# Nanobody design against a bacterial DUF2853 family protein

The target is a bacterial DUF2853 family protein: MADWAADVKKYAPDADDTVIAGIVKHCGIALQSADSSLVSFSDPAELARVRESFLKKKLGLTEDDASLDAAISSVGAKLAGTSRRNRVTVYYLLADHFGKLSLFG

The starting nanobody, numbered sequentially like the target: QVQLVESGGGLVQAGGSLRLSCGASGTIASFLSTGWYRQASGKQRELVASILFNGVKNYADSVKGRFTISRDNAKNTVYLQMNSLKPEDTAVYYCKALDIEGGGGYTYWGQGTQVTVSS

Computed backbone of the complex, before any changes:
């Protein structure tokens, strides 16, 4: 069983366990598969799903697509030194930047 | 170890402006994010503004159109320009940085600077 909270805290040591659990719940069945538990930053369809389903729909963001894509790219670039870009961690870092962590706690 | 030092707080009349500065001992351009938080007496700390290393910005709804976050990499400093200040902006303002390097991350906070807006 992957420890999603440990990975989030590796990058954001102040992360709250309740918030992480809320993000895990949001990700749902995507975390049951190794491939879907990661975010592929080379896959435009994957990045569009992050923008549309997570940033727009779940976080309620109204910024234009270029702004949202740039935020996703920024997180991806900082995680490029790791072999795994866990969906929970990517979503946590995005929600942190956009001030939306409280939606999950 | 990175140190963050806020400055520029003070007392100002409603409608006035202040510019907060956050000087960093580390290379601010390399952080994933730098941001400003505030905490009013008796309330929880809240995000005011954040800037990602590639320049993407975010603002709390309560400050949009009045506050601007910016970064000067040469001076290793992040700024918060606060215009059209209201008494409800009164709080201690904190600088926060998230530095992600080589498979790990560090969170840094400044000591805070008081902003008081009188009516």
């Amino acid at each position: 069983m992957a420890d999603w909270a440990a990975d989030v805290k590796k990058y954001a040591p102040d992360a709250d366990d309740t918030v992480i659990a809320g993000i895990v719940k949001h990700c749902g069945i995507a975390l049951q598969s190794a491939d879907s538990s990661l975010v592929s930053f080379s896959d435009p369809a994957e990045l569009a799903r992050v923008r549309e389903s997570f940033l727009k729909k779940k976080l309620g963001l109204t910024e234009d697509d270029a702004s949202l894509d740039a935020a996703i790219s920024s997180v991806g670039a900082k995680l490029a030194g790791t072999s795994r870009r866990n969906r929970v961690t990517v979503y946590y870092l995005l929600a942190d930047h956009f001030g939306k962590l409280s939606l999950f706690g | 170890q990175v140190q963050l030092v806020e400055s520029g707080g003070g007392l100002v009349q409603a409608g006035g402006s202040l510019r907060l500065s956050c000087g960093a001992s580390g290379t601010i351009a390399s952080f994933l994010s730098t941001g400003w938080y505030r905490q009013a007496s008796g309330k929880q700390r809240e995000l005011v503004a954040s800037i990602l290393f590639n320049g993407v910005k975010n603002y709390a709804d309560s400050v949009k159109g009045r506050f601007t976050i910016s970064r000067d990499n040469a001076k290793n400093t992040v700024y918060l320009q606060m215009n059209s200040l209201k008494p409800e902006d009164t709080a201690v303002y904190y600088c926060k940085a998230l530095d992600i390097e080589g498979g790990g991350g560090y969170t840094y906070w400044g000591q805070g600077t008081q902003v008081t807006v009188s009516s």

Nothing here is measured in a lab: every structure and every effect is a computational prediction.

## The loops facing the target's helices

The first mutant combines L32I, L52K, F53Y and Y106D; the predicted verdict is strongly detrimental. In the starting design, binder Leu32 rests against target Lys78 and Leu93, Leu52 covers target Ala71, Ser74 and His97, and Phe53 lies along target Ser74, Ala77 and Lys78. Binder Tyr106 is peripheral. The mutant has no reliable placement, so blame is uncertain, but putting charged lysine on a partly nonpolar patch could be costly.

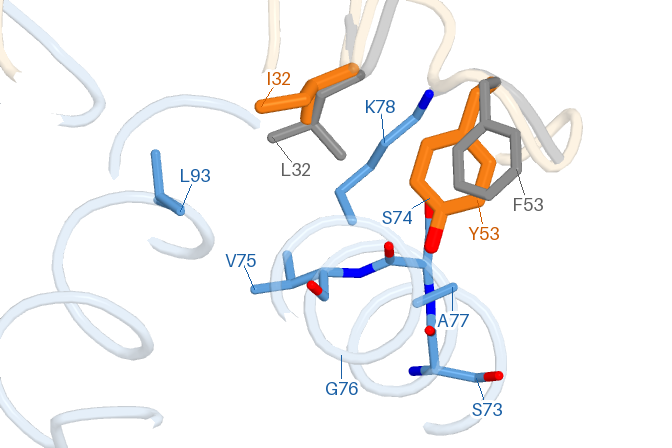
F53Y and L32I overlaid on the earlier pose near target Ser74, Lys78 and Leu93, with old side chains gray, new ones orange and target residues blue. These views use one predicted model apiece and draw its polar contacts as dashes; the text goes by what most predictions agree on, which may be fewer bonds.

When introduced together, S30R and I100P are predicted to impair binding severely, leaving no credible complex. Binder Ser30 has a backbone hydrogen bond with target Lys78, and Ile100 in CDR3 contacts target Tyr11, Lys78 and Leu93. Arginine may be repelled by that lysine, while proline could bend CDR3 out of shape.

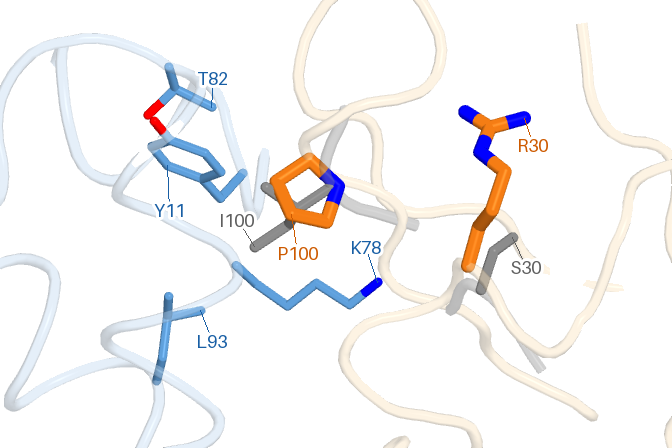
I100P and S30R with target Tyr11, Lys78 and Leu93.

Should the binder carry L52V, I100V, G104D and G105S, its predicted affinity falls sharply. The valines shorten two nonpolar contact residues. Binder Gly104 only skims the target, but Gly105 forms a main-chain hydrogen bond with target Lys10, which may need glycine's conformational freedom. No dependable pose emerges to distinguish these explanations.

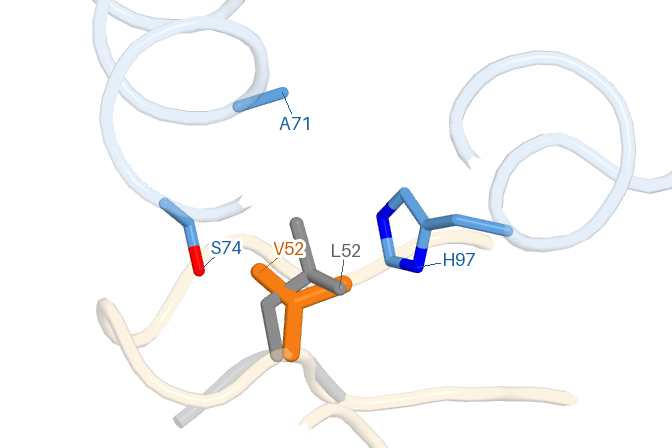
L52V overlaid on the earlier pose, with target Ala71, Ser74 and His97.

Next come S30G, L52P, G104N and Y106L; the computed verdict is again strongly detrimental, with the docking unresolved. Binder positions 104 and 106 have little contact to lose. Proline is a likelier suspect, since it gives up leucine's reach toward target Ala71 and His97 and constrains the CDR2 backbone. The starting design remains the current lead.

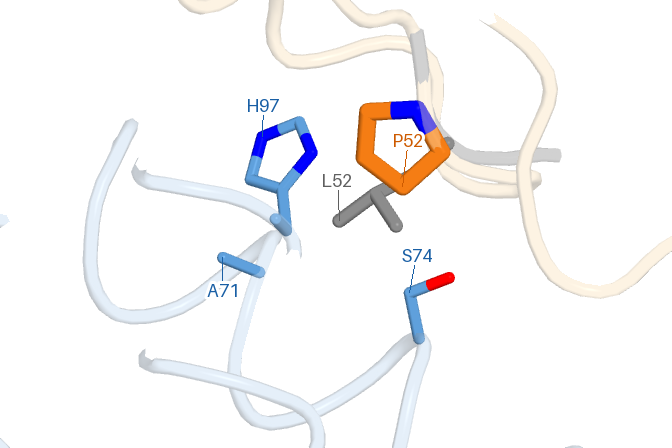
L52P overlaid on the earlier pose, beside target Ala71, Ser74 and His97.

## The contacts around Lys78, Asp14 and Ala70

Introducing S30D and T107V is predicted to improve binding. Binder Asp30 keeps the backbone hydrogen bond with target Lys78, and its negative charge may suit that neighborhood. Where Thr107 touches target Asp14, valine also reaches Pro13, a sensible partner for a methyl group replacing a hydroxyl. Binder Lys96, already paired with target Asp96, gains a salt bridge to Asp14. The credit cannot be divided, and both changes pass into the current lead.

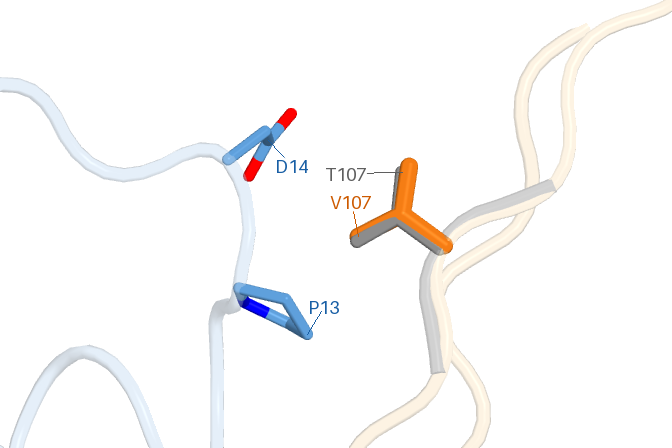
T107V with target Pro13 and Asp14.

If that lead takes on D30N and V56M, its expected affinity falls. Binder Asn30 preserves the backbone bond to target Lys78 but lacks the charge. In CDR2, Val56 sits on target Ala70 and Ala71; the longer methionine keeps Ala70 but trades Ala71 for Ser67 and Phe98. Either the lost charge or a looser fit over the alanines could be responsible.

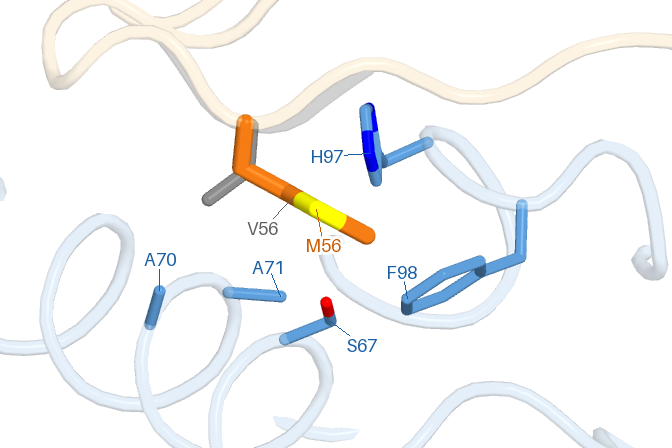
V56M among target Ser67, Ala70, Ala71 and Phe98.

For F53W with G105I, the predicted verdict is strongly detrimental. Binder Trp53 stays against target Ala77 and Lys78 and hydrogen-bonds to the Ser74 backbone. Ile105 touches target Tyr11 but loses glycine's main-chain bond with Lys10. CDR2 also loosens: Leu52 leaves target Ala71, while Asn54 and Asn58 lose their bonds to the backbones of target Ala70 and Phe98, respectively. The added bulk seems to displace established contacts.

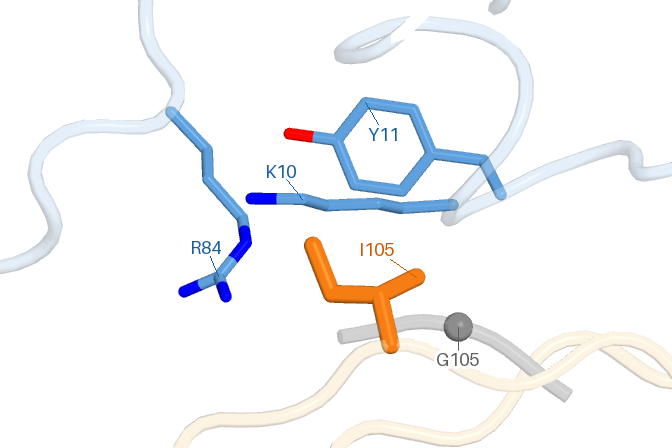
G105I next to target Lys10 and Tyr11.

## CDR2 and the patch from Asp96 to Phe98

Together, L32A, I51K, V56Q and K96S are predicted to weaken binding greatly, and the model cannot settle on a complex. Binder Ile51 merely brushes target His97, but the other changes have more at stake. Ala32 shortens the side chain facing target Lys78 and Leu93, Gln56 brings a polar group to the alanine patch, and Ser96 cannot form salt bridges with target Asp14 and Asp96.

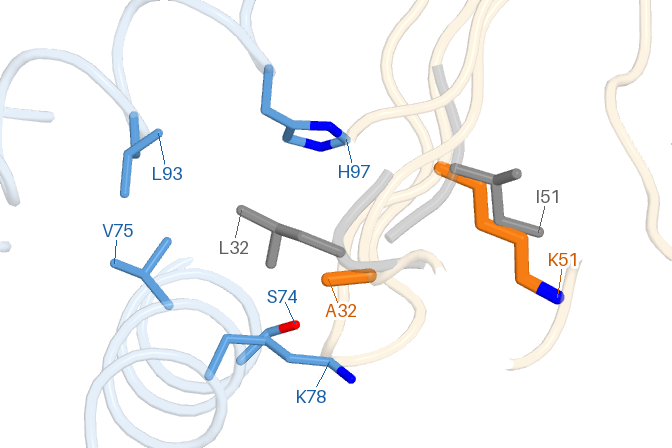
L32A and I51K overlaid on the earlier pose, with target Lys78, Leu93 and His97.

With N58E and Y106F, expected affinity drops steeply and no trustworthy pose remains. Binder Tyr106 only grazes target Pro13, whereas Asn58 lies against target His97 and Phe98 and hydrogen-bonds to their backbone. Glutamate cannot donate hydrogen bonds as the amide does, and it would bring negative charge toward target Glu63, making it the more plausible cause.

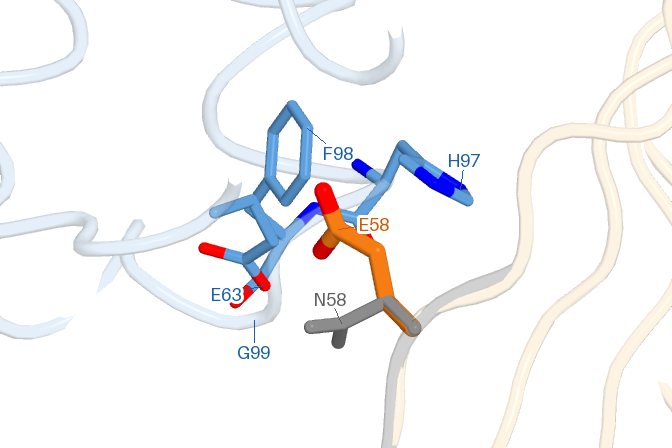
N58E overlaid on the earlier pose, near target Glu63, His97 and Phe98.

The V56Y and V107T mutant receives a strongly detrimental prediction. Binder Tyr56 contacts target Ser67 and Ala70 but, like methionine, misses Ala71, and Thr107 gives up target Pro13. Binder Asn58 loses its packing against target His97 and its bond to Phe98, while Leu32 shifts from target Leu93 to Val75. New contacts from binder Leu47 to target Phe98 and binder Gly102 to target Tyr11 do not compensate. The starting design already has Thr107, so I suspect the bulky ring contributes.

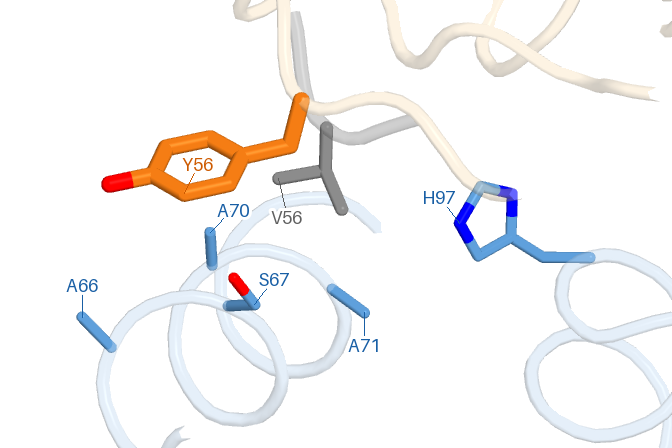
V56Y with target Ser67, Ala70 and Ala71.

Adding I51T, K57T, N58Y and G102R improves predicted binding. Binder Tyr58 gives up asparagine's hydrogen bonds but spreads across target Leu61, Glu63, His97 and Phe98, and framework Leu47 also reaches Phe98. Positions 51 and 57 still only brush target His97, while Arg102 comes lightly against target Lys10, Tyr11 and Thr82, where glycine has no steady contact. Broader packing may outweigh the loss of the Val56 contact with target Ala71 and the Lys96 bridge to target Asp14. All four changes carry forward.

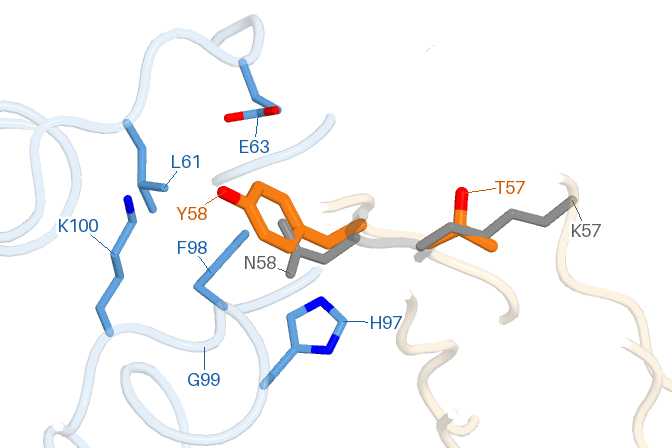
N58Y and K57T with target Leu61, Glu63, His97 and Phe98.

Should this new lead acquire F53A and Y58S, its predicted affinity rises. Binder Phe53, by now packed only against target Lys78, becomes an alanine with little contact. Ser58 gives up target Leu61 and Glu63, keeps His97 and Phe98, and restores a hydrogen bond to the His97 backbone. Binder Tyr37 now bonds to target Asp96, Val56 regains target Ala71, and Lys96 regains target Asp14.

There are losses too: binder Leu47 leaves target Phe98, Ile100 leaves target Lys78, and the salt bridge from binder Lys64 to target Glu63 breaks. Removing the rings may let the nanobody seat better overall. This mutant becomes the current lead.

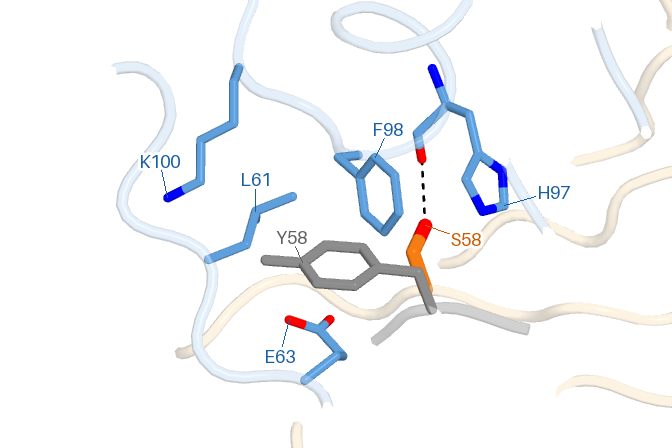
Y58S with target Leu61, Glu63, His97 and Phe98.

## The surface between Ala70 and Leu93

L52Q with G103F is computed to be strongly detrimental. The nanobody docks differently: Gln52 meets target Ala45 and Ala48 instead of leucine's Ala71, Ser74 and His97, and Phe103 lands on target His26, where glycine had skimmed Lys10. Losing leucine's nonpolar fit may destabilize the original arrangement, although the large new ring in CDR3 could also do so.

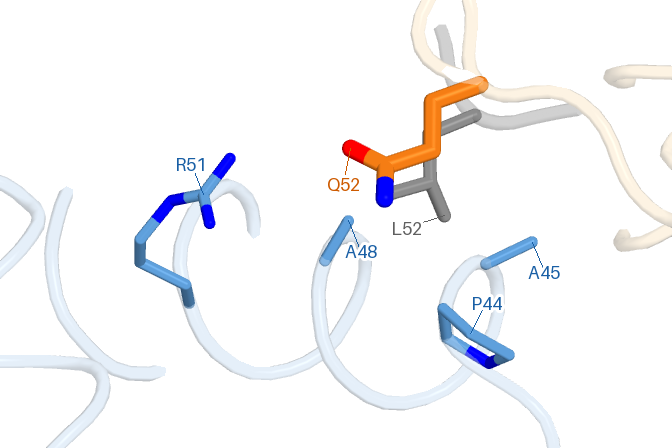
L52Q near target Ala45 and Ala48, with the old binder overlaid on the new pose.

Introducing F31E, L32E, L52Y and G103E badly impairs predicted binding and leaves the placement uncertain. Binder Phe31 and Gly103 lightly touch target Lys78 and Lys10, respectively, so acids might seem attractive. However, Leu32 makes a packing contact with Lys78, whose long hydrocarbon stem can suit leucine better than a carboxylate. Tyrosine may also fit poorly in the space Leu52 occupies.

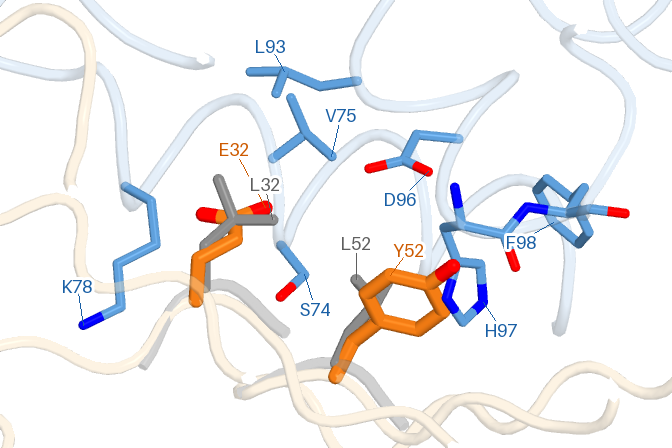
L52Y and L32E overlaid on the earlier pose, with target Ser74, Lys78, Leu93 and His97.

A binder carrying D30S, L32I, N54H and L98Q is expected to lose much of its affinity, with no convincing pose. Binder Asn54 rests on target Ser74 and bonds to the Ala70 backbone, a geometry histidine may not reproduce. Ser30 removes the charge near target Lys78, Ile32 alters the branching beside it, and Gln98 puts a polar group at the fringe of target Tyr11 and Leu93. No single cause stands out.

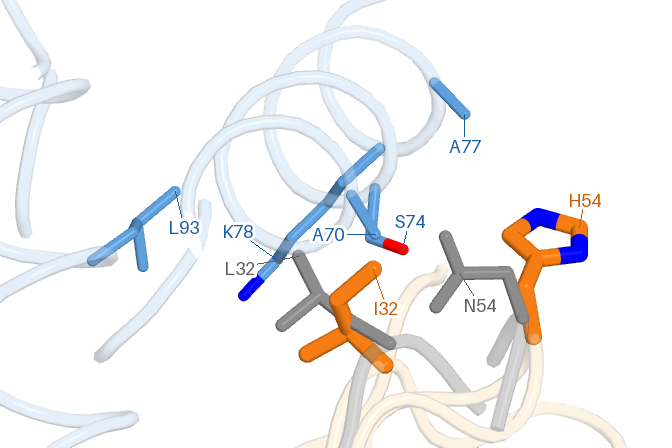
N54H and L32I with target Ala70, Ser74, Lys78 and Leu93.

## The CDR3 glycines and the His97 edge

For G103E with G105R, the predicted verdict is strongly detrimental. Neither new side chain finds a steady partner, and the main-chain bond from binder position 105 to target Lys10 disappears. Binder Lys96 and Val107 both lose target Asp14, which a new salt bridge from binder Glu101 to target Lys78 does not offset. This stretch of CDR3 appears to need a close backbone approach more than extra charges.

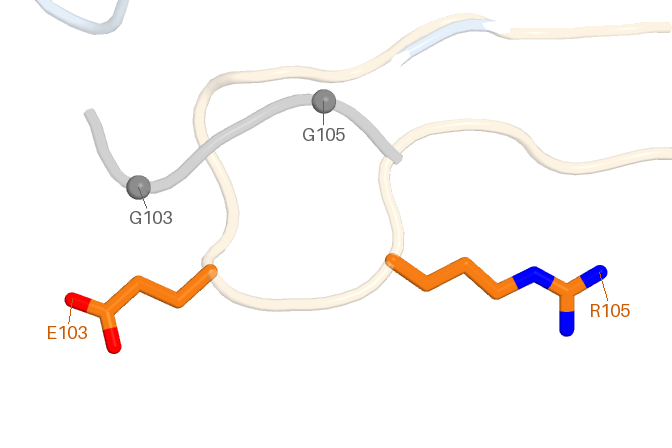
G105R and G103E, with the old binder overlaid on the new pose and no target residue near enough to draw.

When L32V and G105A are introduced, predicted binding suffers heavily and no reliable complex forms. Chemically, these are modest changes. Still, valine shortens the binder's reach toward target Lys78, and even alanine's methyl could disturb the backbone conformation that lets Gly105 bond to target Lys10.

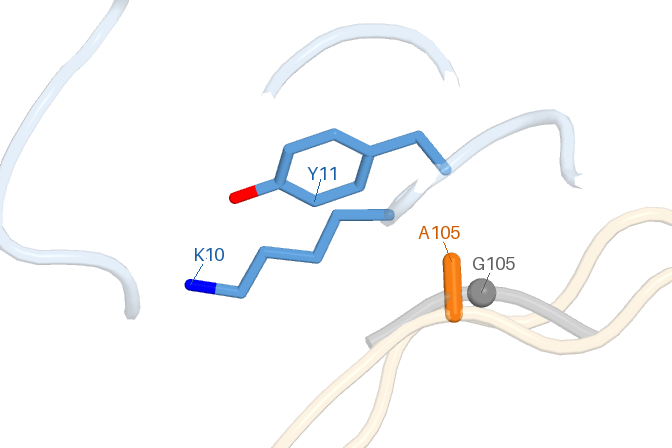
G105A beside target Lys10 and Tyr11.

Should the binder carry F31S, T57L, S58G and E101D, its computed affinity plunges, and its position is left in doubt. Binder residues 31, 57 and 101 only skim the target. Ser58 has more to lose, because glycine removes the side chain that meets target His97 and Phe98, though altered loop shapes could matter too.

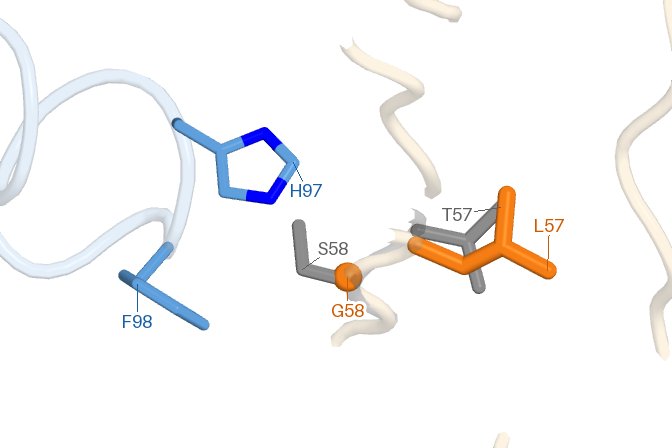
S58G and T57L overlaid on the earlier pose, with target His97 and Phe98.

## What this target wants

The best design is the lead reached with F53A and Y58S. Relative to the start it carries S30D, I51T, F53A, K57T, N58S, G102R and T107V, and it has a confident modelled interface and far better predicted binding.

Its sequence is: QVQLVESGGGLVQAGGSLRLSCGASGTIADFLSTGWYRQASGKQRELVASTLANGVTSYADSVKGRFTISRDNAKNTVYLQMNSLKPEDTAVYYCKALDIERGGGYVYWGQGTQVTVSS

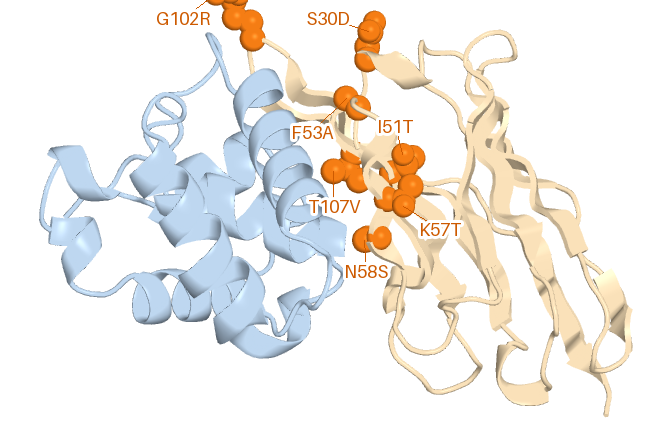
The whole final complex, with the target pale blue, the binder pale orange and side chains that differ from the start as orange spheres.

Every mutant combines changes, so individual preferences are inferences. In CDR2, the predictions favor nonpolar Leu52 over target Ala71, Ser74 and His97, and compact Val56 on target Ala70 and Ala71. Small polar residues surround them: Ser50 and Ser58 hydrogen-bond to target His97, and Asn54 to the backbone of target Ala70. Binder position 53 needs no ring, and position 58 also accommodates asparagine or tyrosine.

Elsewhere, they favor binder Asp30 and Leu32 beside target Lys78, Ile100 against target Tyr11, and Val107 on target Pro13 and Asp14. Positively charged binder Lys96 links target Asp14 and Asp96, with framework Tyr37 also bonding to Asp96. Binder Gly105 supplies the main-chain bond to target Lys10.

The predictions argue against replacing binder Leu32, Leu52 or Gly105, since every mutant that does so fares far worse, even with conservative substitutions. They also discourage larger side chains at binder position 56, and added bulk or charge that disturbs the backbone hydrogen bonds.